A nanobody against the sulfur carrier subunit of molybdopterin synthase, edit by edit

This site posed a mixed chemical problem. The target was the sulfur carrier subunit of molybdopterin synthase from Symbiobacterium thermophilum, a small protein whose C-terminal Gly-Gly tail carries the sulfur used to make molybdopterin. One part of the site was basic, with Lys4 and Arg10. Beside it lay greasy and aromatic surface: Phe6, Met61, Leu66 and Phe86. Then came polar His57 and Asn59, and finally the tail, Ser89 to Gly92, which offered a binder little side chain and mostly backbone. A binder had to answer charge, grease and bare backbone at once.

Target sequence: MVVKLFGNLRLHGGGSRVEVDLGEGRTVADLLDRLFALHPALRPHVVTPEGDALLPHVNIMLNGRLIRDLQGLQTPVSEQDSVAIFPPSAGG

The binder was a nanobody, numbered straight along its chain.

Starting design: QVQLVESGGGLVQAGGSLRLSCAASGFTGPPDIVYWYRQAPGKEREWVAAIDIAEGDAEYADSVKGRFTISRDNAKNTVYLQMNSLKPEDTAVYYCYVGLEDEYWGQGTQVTVSA

Modelled complex:
Amino acid sequence: MVVKLFGNLRLHGGGSRVEVDLGEGRTVADLLDRLFALHPALRPHVVTPEGDALLPHVNIMLNGRLIRDLQGLQTPVSEQDSVAIFPPSAGG
Amino acid sequence: QVQLVESGGGLVQAGGSLRLSCAASGFTGPPDIVYWYRQAPGKEREWVAAIDIAEGDAEYADSVKGRFTISRDNAKNTVYLQMNSLKPEDTAVYYCYVGLEDEYWGQGTQVTVSA
């Protein structure tokens, strides 16, 4: 499946689109674990050090829906889904 | 100080169009990501669209995809939401939003779509 990276996340993920094999994964948390295995530099820009929550003002959309309006990191995901990750808005 | 100011709301019949504007000021540079949210009476605020200011890439909520277009004019520090084929269920206060260390919301602009 394809994960779209926005803003400065492109720098840490090697581009605006990352092909991720979900394998046996079933949730957004599982997808993120596989994404971070491919691009470890993304992790500190997306989740807390504990890995149990998104950083403040990071947003993940699943098929045009914010995951915080669904089940958060436990939101079910499949290979057909579209995922986009937005960092905090930065001025500069 | 940081400000977001929405404008362009109004009353429109179903099937009509409106264009909303969000003017940003007081940031040390343009925000990287600008969002549109909306809130109908008695409902939670819901995400509508987002745009990457540098690249112009956009994402849309499923409920508005194909009808709404988010865009930006970086020379004016302004983000737009073109709303076409409006439906009564689009009736809400529309807000622009920027999430930095703090949350920055505009005051909102009312969109009312009559049947």
């Amino acid at each position: 499946m394809v994960v779209k990276l926005f803003g400065n996340l492109r720098l840490h993920g090697g581009g605006s689109r990352v092909e991720v094999d979900l394998g046996e994964g079933r949730t957004v948390a599982d997808l993120l674990d596989r994404l971070f295995a491919l691009h470890p530099a993304l992790r500190p820009h997306v989740v807390t050090p504990e890995g149990d929550a998104l950083l403040p003002h990071v947003n993940i959309m699943l098929n045009g829906r914010l995951i915080r309006d669904l089940q958060g990191l436990q939101t079910p995901v499949s290979e057909q889904d579209s995922v986009a990750i937005f960092p905090p808005s930065a001025g500069g | 100080q940081v400000q977001l100011v929405e404008s362009g709301g109004g009353l429109v019949q179903a099937g009509g169009s409106l264009r909303l504007s969000c003017a940003a000021s007081g940031f040390t540079g343009p925000p990287d990501i600008v969002y549109w949210y909306r809130q109908a009476p008695g409902k939670e605020r819901e995400w509508v669209a987002a745009i990457d200011i540098a690249e112009g890439d956009a994402e849309y909520a499923d409920s508005v995809k194909g009808r709404f277009t988010i865009s930006r004019d970086n020379a004016k520090n302004t983000v737009y939401l073109q709303m076409n084929s409006l439906k009564p269920e689009d009736t809400a206060v529309y807000y622009c939003y920027v999430g930095l260390e703090d949350e920055y919301w505009g005051q909102g602009t009312q969109v009312t779509v009559s049947a």

The structures were computed, not measured, and every verdict of stronger or weaker binding is likewise a prediction, resting on a modelled score of the interface. Each candidate was compared with the working design, the best one up to that point.

The first candidate carried G29A, in CDR1. It outperformed the starting design in silico and became the working design. Gly29 had made only marginal contact with the target's Gly91, and Ala29 made no lasting contact at all. The modelled contacts therefore do not explain the gain.

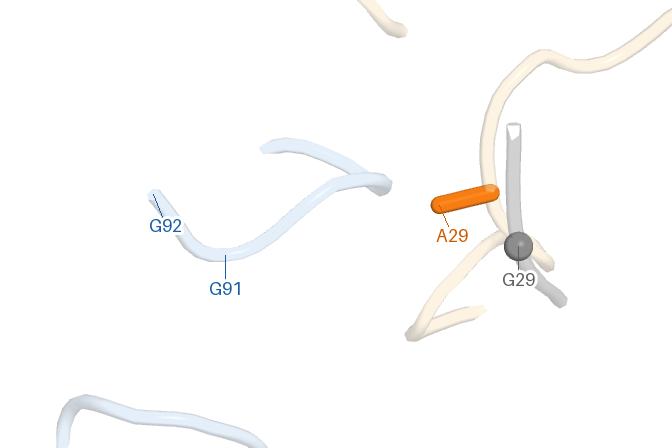
Close-up of G29A near the target's Gly91 and Gly92, with the old side chain in gray, the new one in orange and the target's residues in blue. Dashes in these pictures mark polar contacts in a single prediction; a bond that most other predictions lack is treated as absent in the text.

The next candidate tested D57P, in CDR2. Its predicted affinity fell steeply, and the working design stayed as it was. Asp57 had rested against the target's Phe6, and in the starting model it had also formed a salt bridge with Arg10. With Pro57 the modelling settled on no reliable placement, so its contacts cannot be read. One likely factor is that proline carries no negative charge to offer this basic corner.

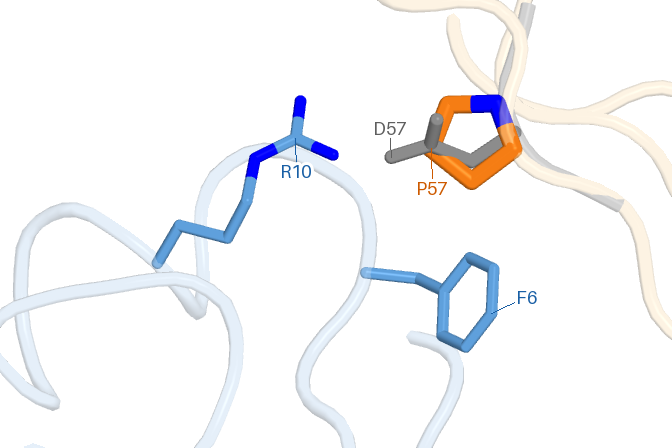
Close-up of D57P, with the target's Phe6 and Arg10.

At position 35, in CDR1, the edit was Y35E. This candidate underperformed in silico by a wide margin and was dropped. Tyr35 had hydrogen-bonded to the target's Asn59 while lying against Asn59 and Met61. The model gave no trustworthy position for Glu35. A plausible reason is that a charged chain is a poor substitute for an aromatic ring beside Met61.

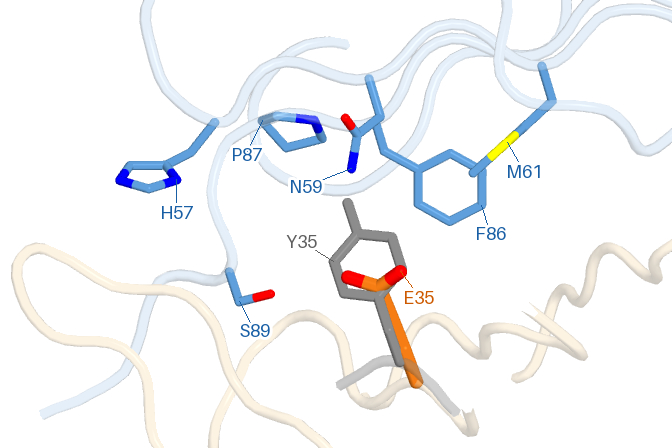
Close-up of Y35E, with the target's His57, Asn59, Met61, Phe86, Pro87 and Ser89.

Attention then moved to CDR3, with L100S. Predicted affinity held about level, so the edit was not adopted. Leu100 had packed against the target's Ser89 and Ala90, and its backbone had hydrogen-bonded to His57. Ser100 kept the backbone bond but lost the packing, as expected of a smaller side chain. Elsewhere, Ile33 and Val98 lost their packing on Ser89, and Gly99 lost its backbone hydrogen bond there. Why so many losses cost so little is not clear from the contacts.

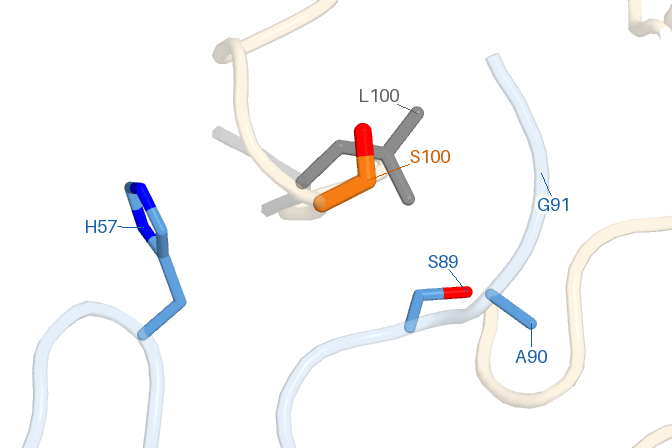
Close-up of L100S, with the target's His57, Ser89, Ala90 and Gly91.

Position 35 came up again, this time with Y35F. The candidate fell far behind the working design in silico, which therefore remained in place. This edit was a narrow probe: phenylalanine keeps tyrosine's ring and removes only the hydroxyl. Without that group, the side chain could no longer hydrogen-bond to the target's Asn59, which probably mattered. No dependable pose emerged for Phe35, so the fate of its packing is unknown.

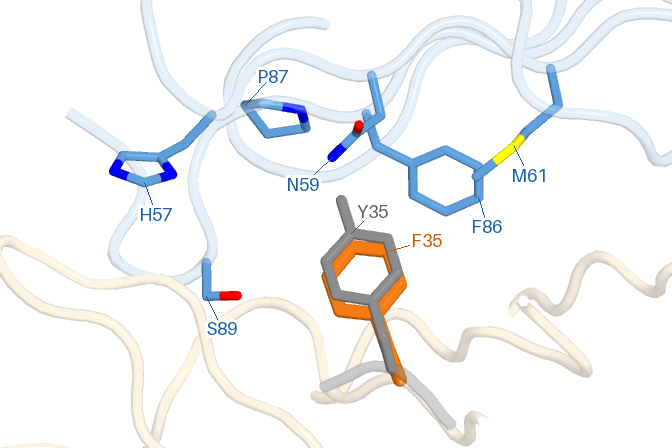
Close-up of Y35F, with the target's His57, Asn59, Met61, Phe86, Pro87 and Ser89.

Another candidate paired two neighbouring CDR3 edits, L100S/E101Y. It outperformed the working design by a large margin in silico and replaced it. Ser100 kept its backbone hydrogen bond to the target's His57, packed on Ser89, and used its side chain to hydrogen-bond to the backbone of Gly91. Glu101 had made a backbone hydrogen bond to His57, whereas Tyr101 only grazed that residue. In CDR1, Phe27 now packed on Gly91 and Gly92, and the Thr28 side chain hydrogen-bonded to the backbone of Gly92. Val98 and Gly99 lost contacts with Ser89. The new hold on the tail may account for the rise. L100S alone had changed little, so the gain needed E101Y, either by itself or in combination; E101Y was never tried alone.

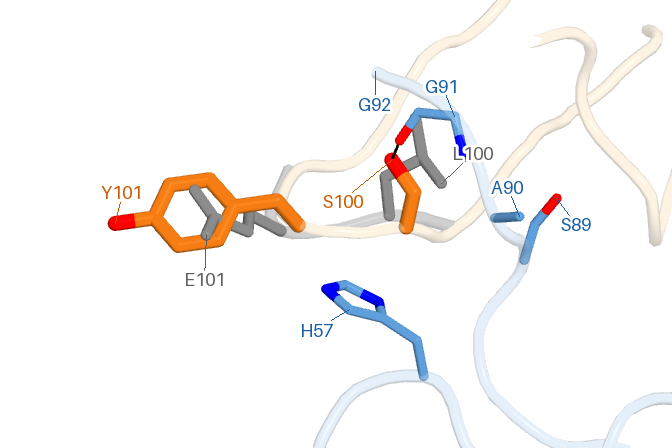
Close-up of L100S/E101Y, with the target's His57, Ser89, Ala90, Gly91 and Gly92.

One of those CDR1 residues was edited next, with T28P. Predicted affinity fell, and the working design was kept. Thr28 had hydrogen-bonded through its side chain to the backbone of the target's Gly92. Pro28 made no lasting contact, and neighbouring Phe27 lost its packing on Gly92. The likely reason is simple: proline's side chain has no group that can form a hydrogen bond.

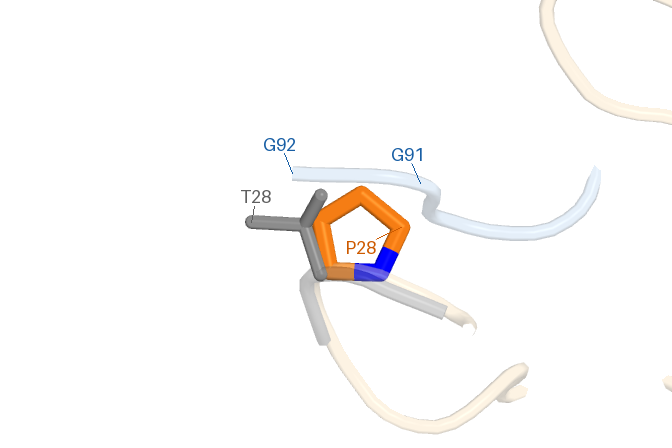
Close-up of T28P, with the target's Gly91 and Gly92.

A two-edit candidate followed, I33V/Y104S, touching CDR1 and CDR3. It ranked far below the working design in silico and was set aside. Ile33 had packed on the target's Phe86, Pro87 and Ser89 and made a backbone hydrogen bond to Ser89. Val33 packed on Phe6, Phe86 and Pro87 but lost both links to Ser89. Tyr104 had packed on Gly92, and Ser104 held nothing steadily. Phe27 and Thr28 also lost their contacts with Gly92, and Asp32 lost a backbone hydrogen bond to Ser89, while Glu55 gained a salt bridge with Arg10. Both new side chains were smaller, which may have loosened the grip near the tail, but the two effects cannot be separated.

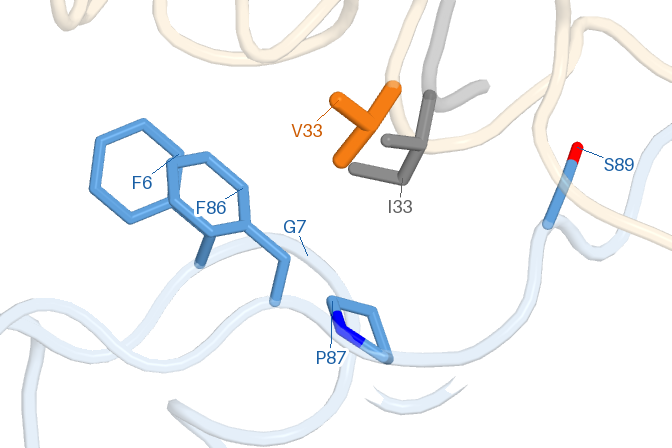
Close-up of the I33V edit, with the target's Phe6, Gly7, Phe86, Pro87 and Ser89.

V34M changed a CDR1 residue that did not touch the target. The candidate outperformed the working design in silico and took its place. Neither Val34 nor Met34 made a lasting contact with the target, so the interface offers no explanation for the improvement.

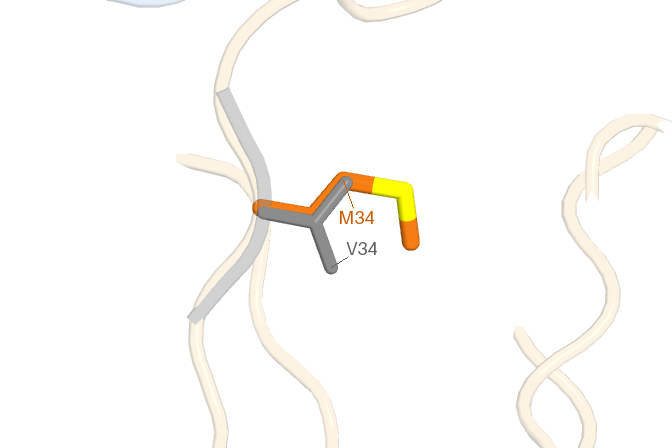
Close-up of V34M, where no target residue is close enough to be drawn.

In CDR2, the edit E55G was tried. Predicted affinity dropped, and the edit was not carried forward. Glu55 had lain against the target's Arg10, which Gly55 only brushed. Glycine has no side chain and no negative charge to set against an arginine, a reasonable explanation for the fall. Asp52 gained packing on Phe6, but Phe27, Thr28 and Tyr104 each lost a contact with the tail.

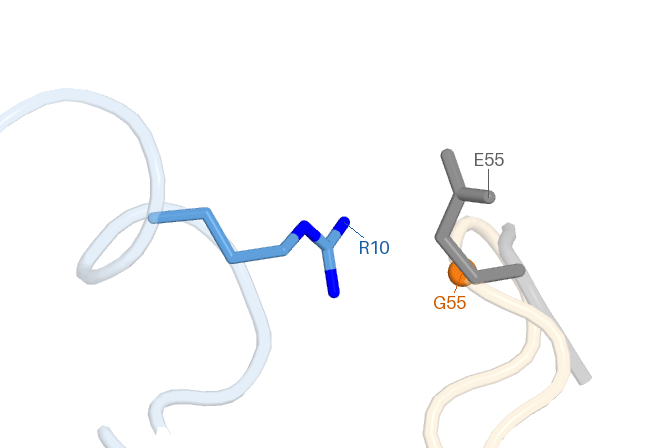
Close-up of E55G, with the target's Arg10.

Further along CDR2 came E59K. This candidate underperformed badly in silico, leaving the working design unchanged. Glu59 had formed a salt bridge with the target's Lys4 and packed on Phe6, Ala84 and Phe86. The edit reversed its charge, and a lysine facing a lysine would be expected to repel. No pose for Lys59 could be trusted, so that remains an inference.

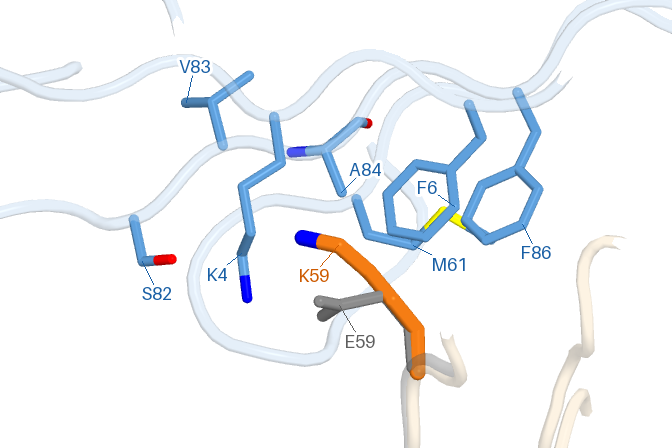
Close-up of E59K, the variant laid onto the earlier design's pose, with the target's Lys4, Phe6, Met61, Ser82, Val83, Ala84 and Phe86.

D52N altered a third acidic residue in CDR2. Predicted affinity again fell by a large amount, and the edit was discarded. Asp52 had made a salt bridge with the target's Arg10 and a side-chain hydrogen bond to the backbone of Gly7. Asparagine is close to aspartate in size but neutral, so the lost charge is the likeliest culprit. The modelling did not place Asn52 with confidence.

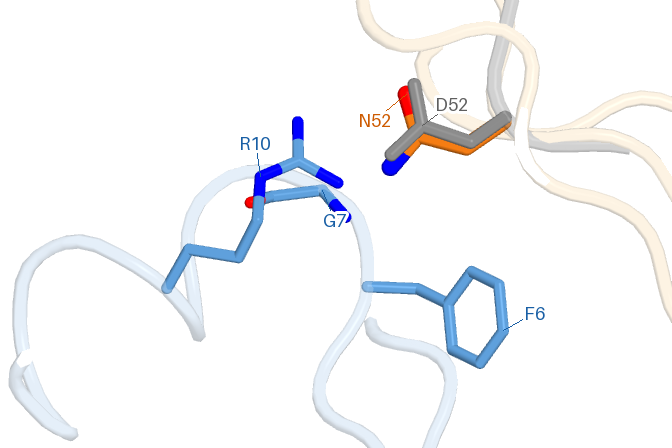
Close-up of D52N, the variant laid onto the earlier design's pose, with the target's Phe6, Gly7 and Arg10.

Two CDR1 residues changed together in F27Q/I33L. The candidate trailed far behind in silico, and the working design stood. Leu33 reproduced the contacts of Ile33: packing on the target's Phe86, Pro87 and Ser89, plus the backbone hydrogen bond to Ser89. Phe27 had packed on Gly91 and Gly92, but Gln27 merely skimmed Gly92. Ser100 lost its hydrogen bond to the Gly91 backbone, and Tyr104 its packing on Gly92. The contacts point towards the loss of the aromatic ring at 27, though the pairing leaves this unproven.

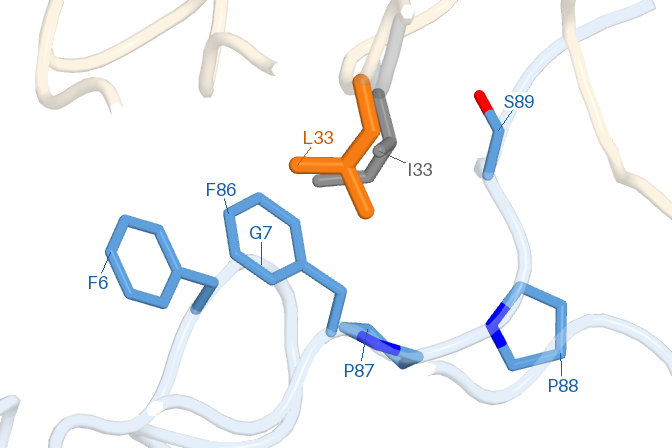
Close-up of the I33L edit, with the target's Phe6, Gly7, Phe86, Pro87, Pro88 and Ser89.

Position 35 was revisited with Y35R. Predicted affinity collapsed relative to the working design, which was retained. Tyr35 had still been hydrogen-bonding to the target's Asn59 and packing on it. Arginine is long and polar, but it lacks the aromatic ring and brings a positive charge, a probable mismatch here. Its modelled position was too uncertain to interpret.

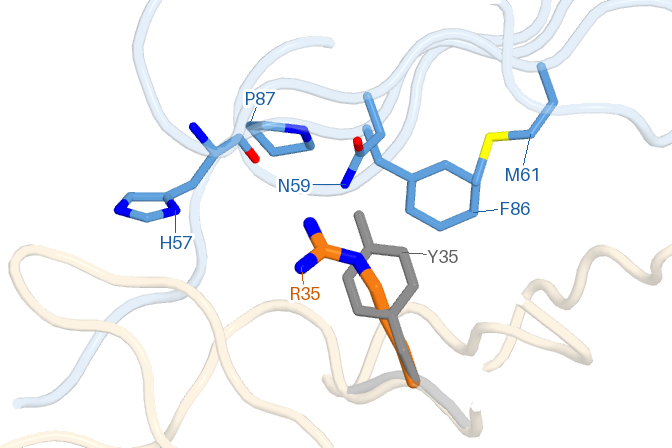
Close-up of Y35R, the variant laid onto the earlier design's pose, with the target's His57, Asn59, Met61, Phe86 and Pro87.

I51Y/G99T joined an edit in CDR2 to one in CDR3. It was far weaker than the working design in silico and went no further. Ile51 had only just reached the target's Phe86, and Tyr51 held nothing steadily. Thr99 kept the backbone hydrogen bond to Ser89 and added packing on His57. Elsewhere, Phe27 lost Gly91, Thr28 lost its hydrogen bond to Gly92, and Asp62 lost a backbone hydrogen bond to Gly64. Both new side chains were bulkier, which may have disturbed the fit, but neither can be blamed individually.

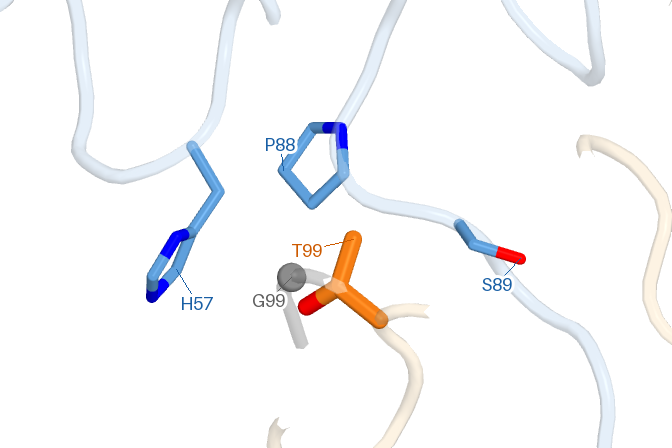
Close-up of the G99T edit, with the target's His57, Pro88 and Ser89.

S100H returned to CDR3. Its predicted affinity fell sharply, and the working design was kept. Ser100 had joined its backbone to the target's His57 and its side chain to the backbone of Gly91, while packing on Ser89. His100 instead hydrogen-bonded through its side chain to the backbone of Ser89 and packed on Ser89, Ala90 and Gly91. Thr28 gained packing on Gly92, and Tyr104 lost its own. The larger ring touched more of the tail but gave up both of serine's hydrogen bonds, a plausible cost.

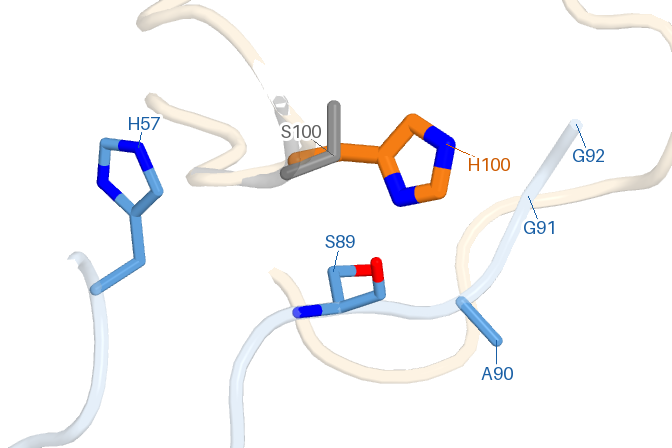
Close-up of S100H, with the target's His57, Ser89, Ala90, Gly91 and Gly92.

The best design overall was therefore the one reached with V34M, which also carried G29A and L100S/E101Y. It was predicted to bind far better than the starting design.

Best design: QVQLVESGGGLVQAGGSLRLSCAASGFTAPPDIMYWYRQAPGKEREWVAAIDIAEGDAEYADSVKGRFTISRDNAKNTVYLQMNSLKPEDTAVYYCYVGSYDEYWGQGTQVTVSA

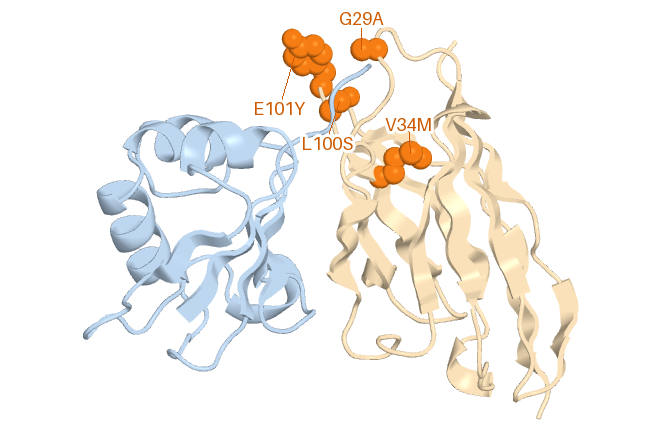
The whole final complex, with the target in pale blue, the binder in pale orange and the side chains that differ from the start as orange spheres.

What, then, does this target want from a binder? At the basic corner, the predictions favor acidic side chains: Asp52 and Glu55 facing Arg10, and Glu59 facing Lys4. Neutralising the first, removing the second or reversing the third all lowered predicted affinity. Asp57 seems to belong with them, though only proline was tried there. In the middle, position 35 favors tyrosine, with both its ring and its hydroxyl, since phenylalanine, glutamate and arginine all fared far worse.

Along the tail, the predictions favor side chains that can reach exposed backbone. Thr28 suits Gly92, and a small polar serine at 100 suits Gly91 better than a bulky histidine, although serine showed its advantage only alongside Tyr101. Aromatic Phe27 and Tyr104 probably help by packing on the glycines, but each was tested only in a pair. Position 33 is also unresolved, because valine and leucine both arrived with other edits. Positions 29 and 34 are a reminder that an edit can raise predicted affinity without any visible contact to explain it.

The things to avoid are lost or reversed acidic charge near Lys4 and Arg10, any of the tested replacements for Tyr35, proline at 28 and histidine at 100.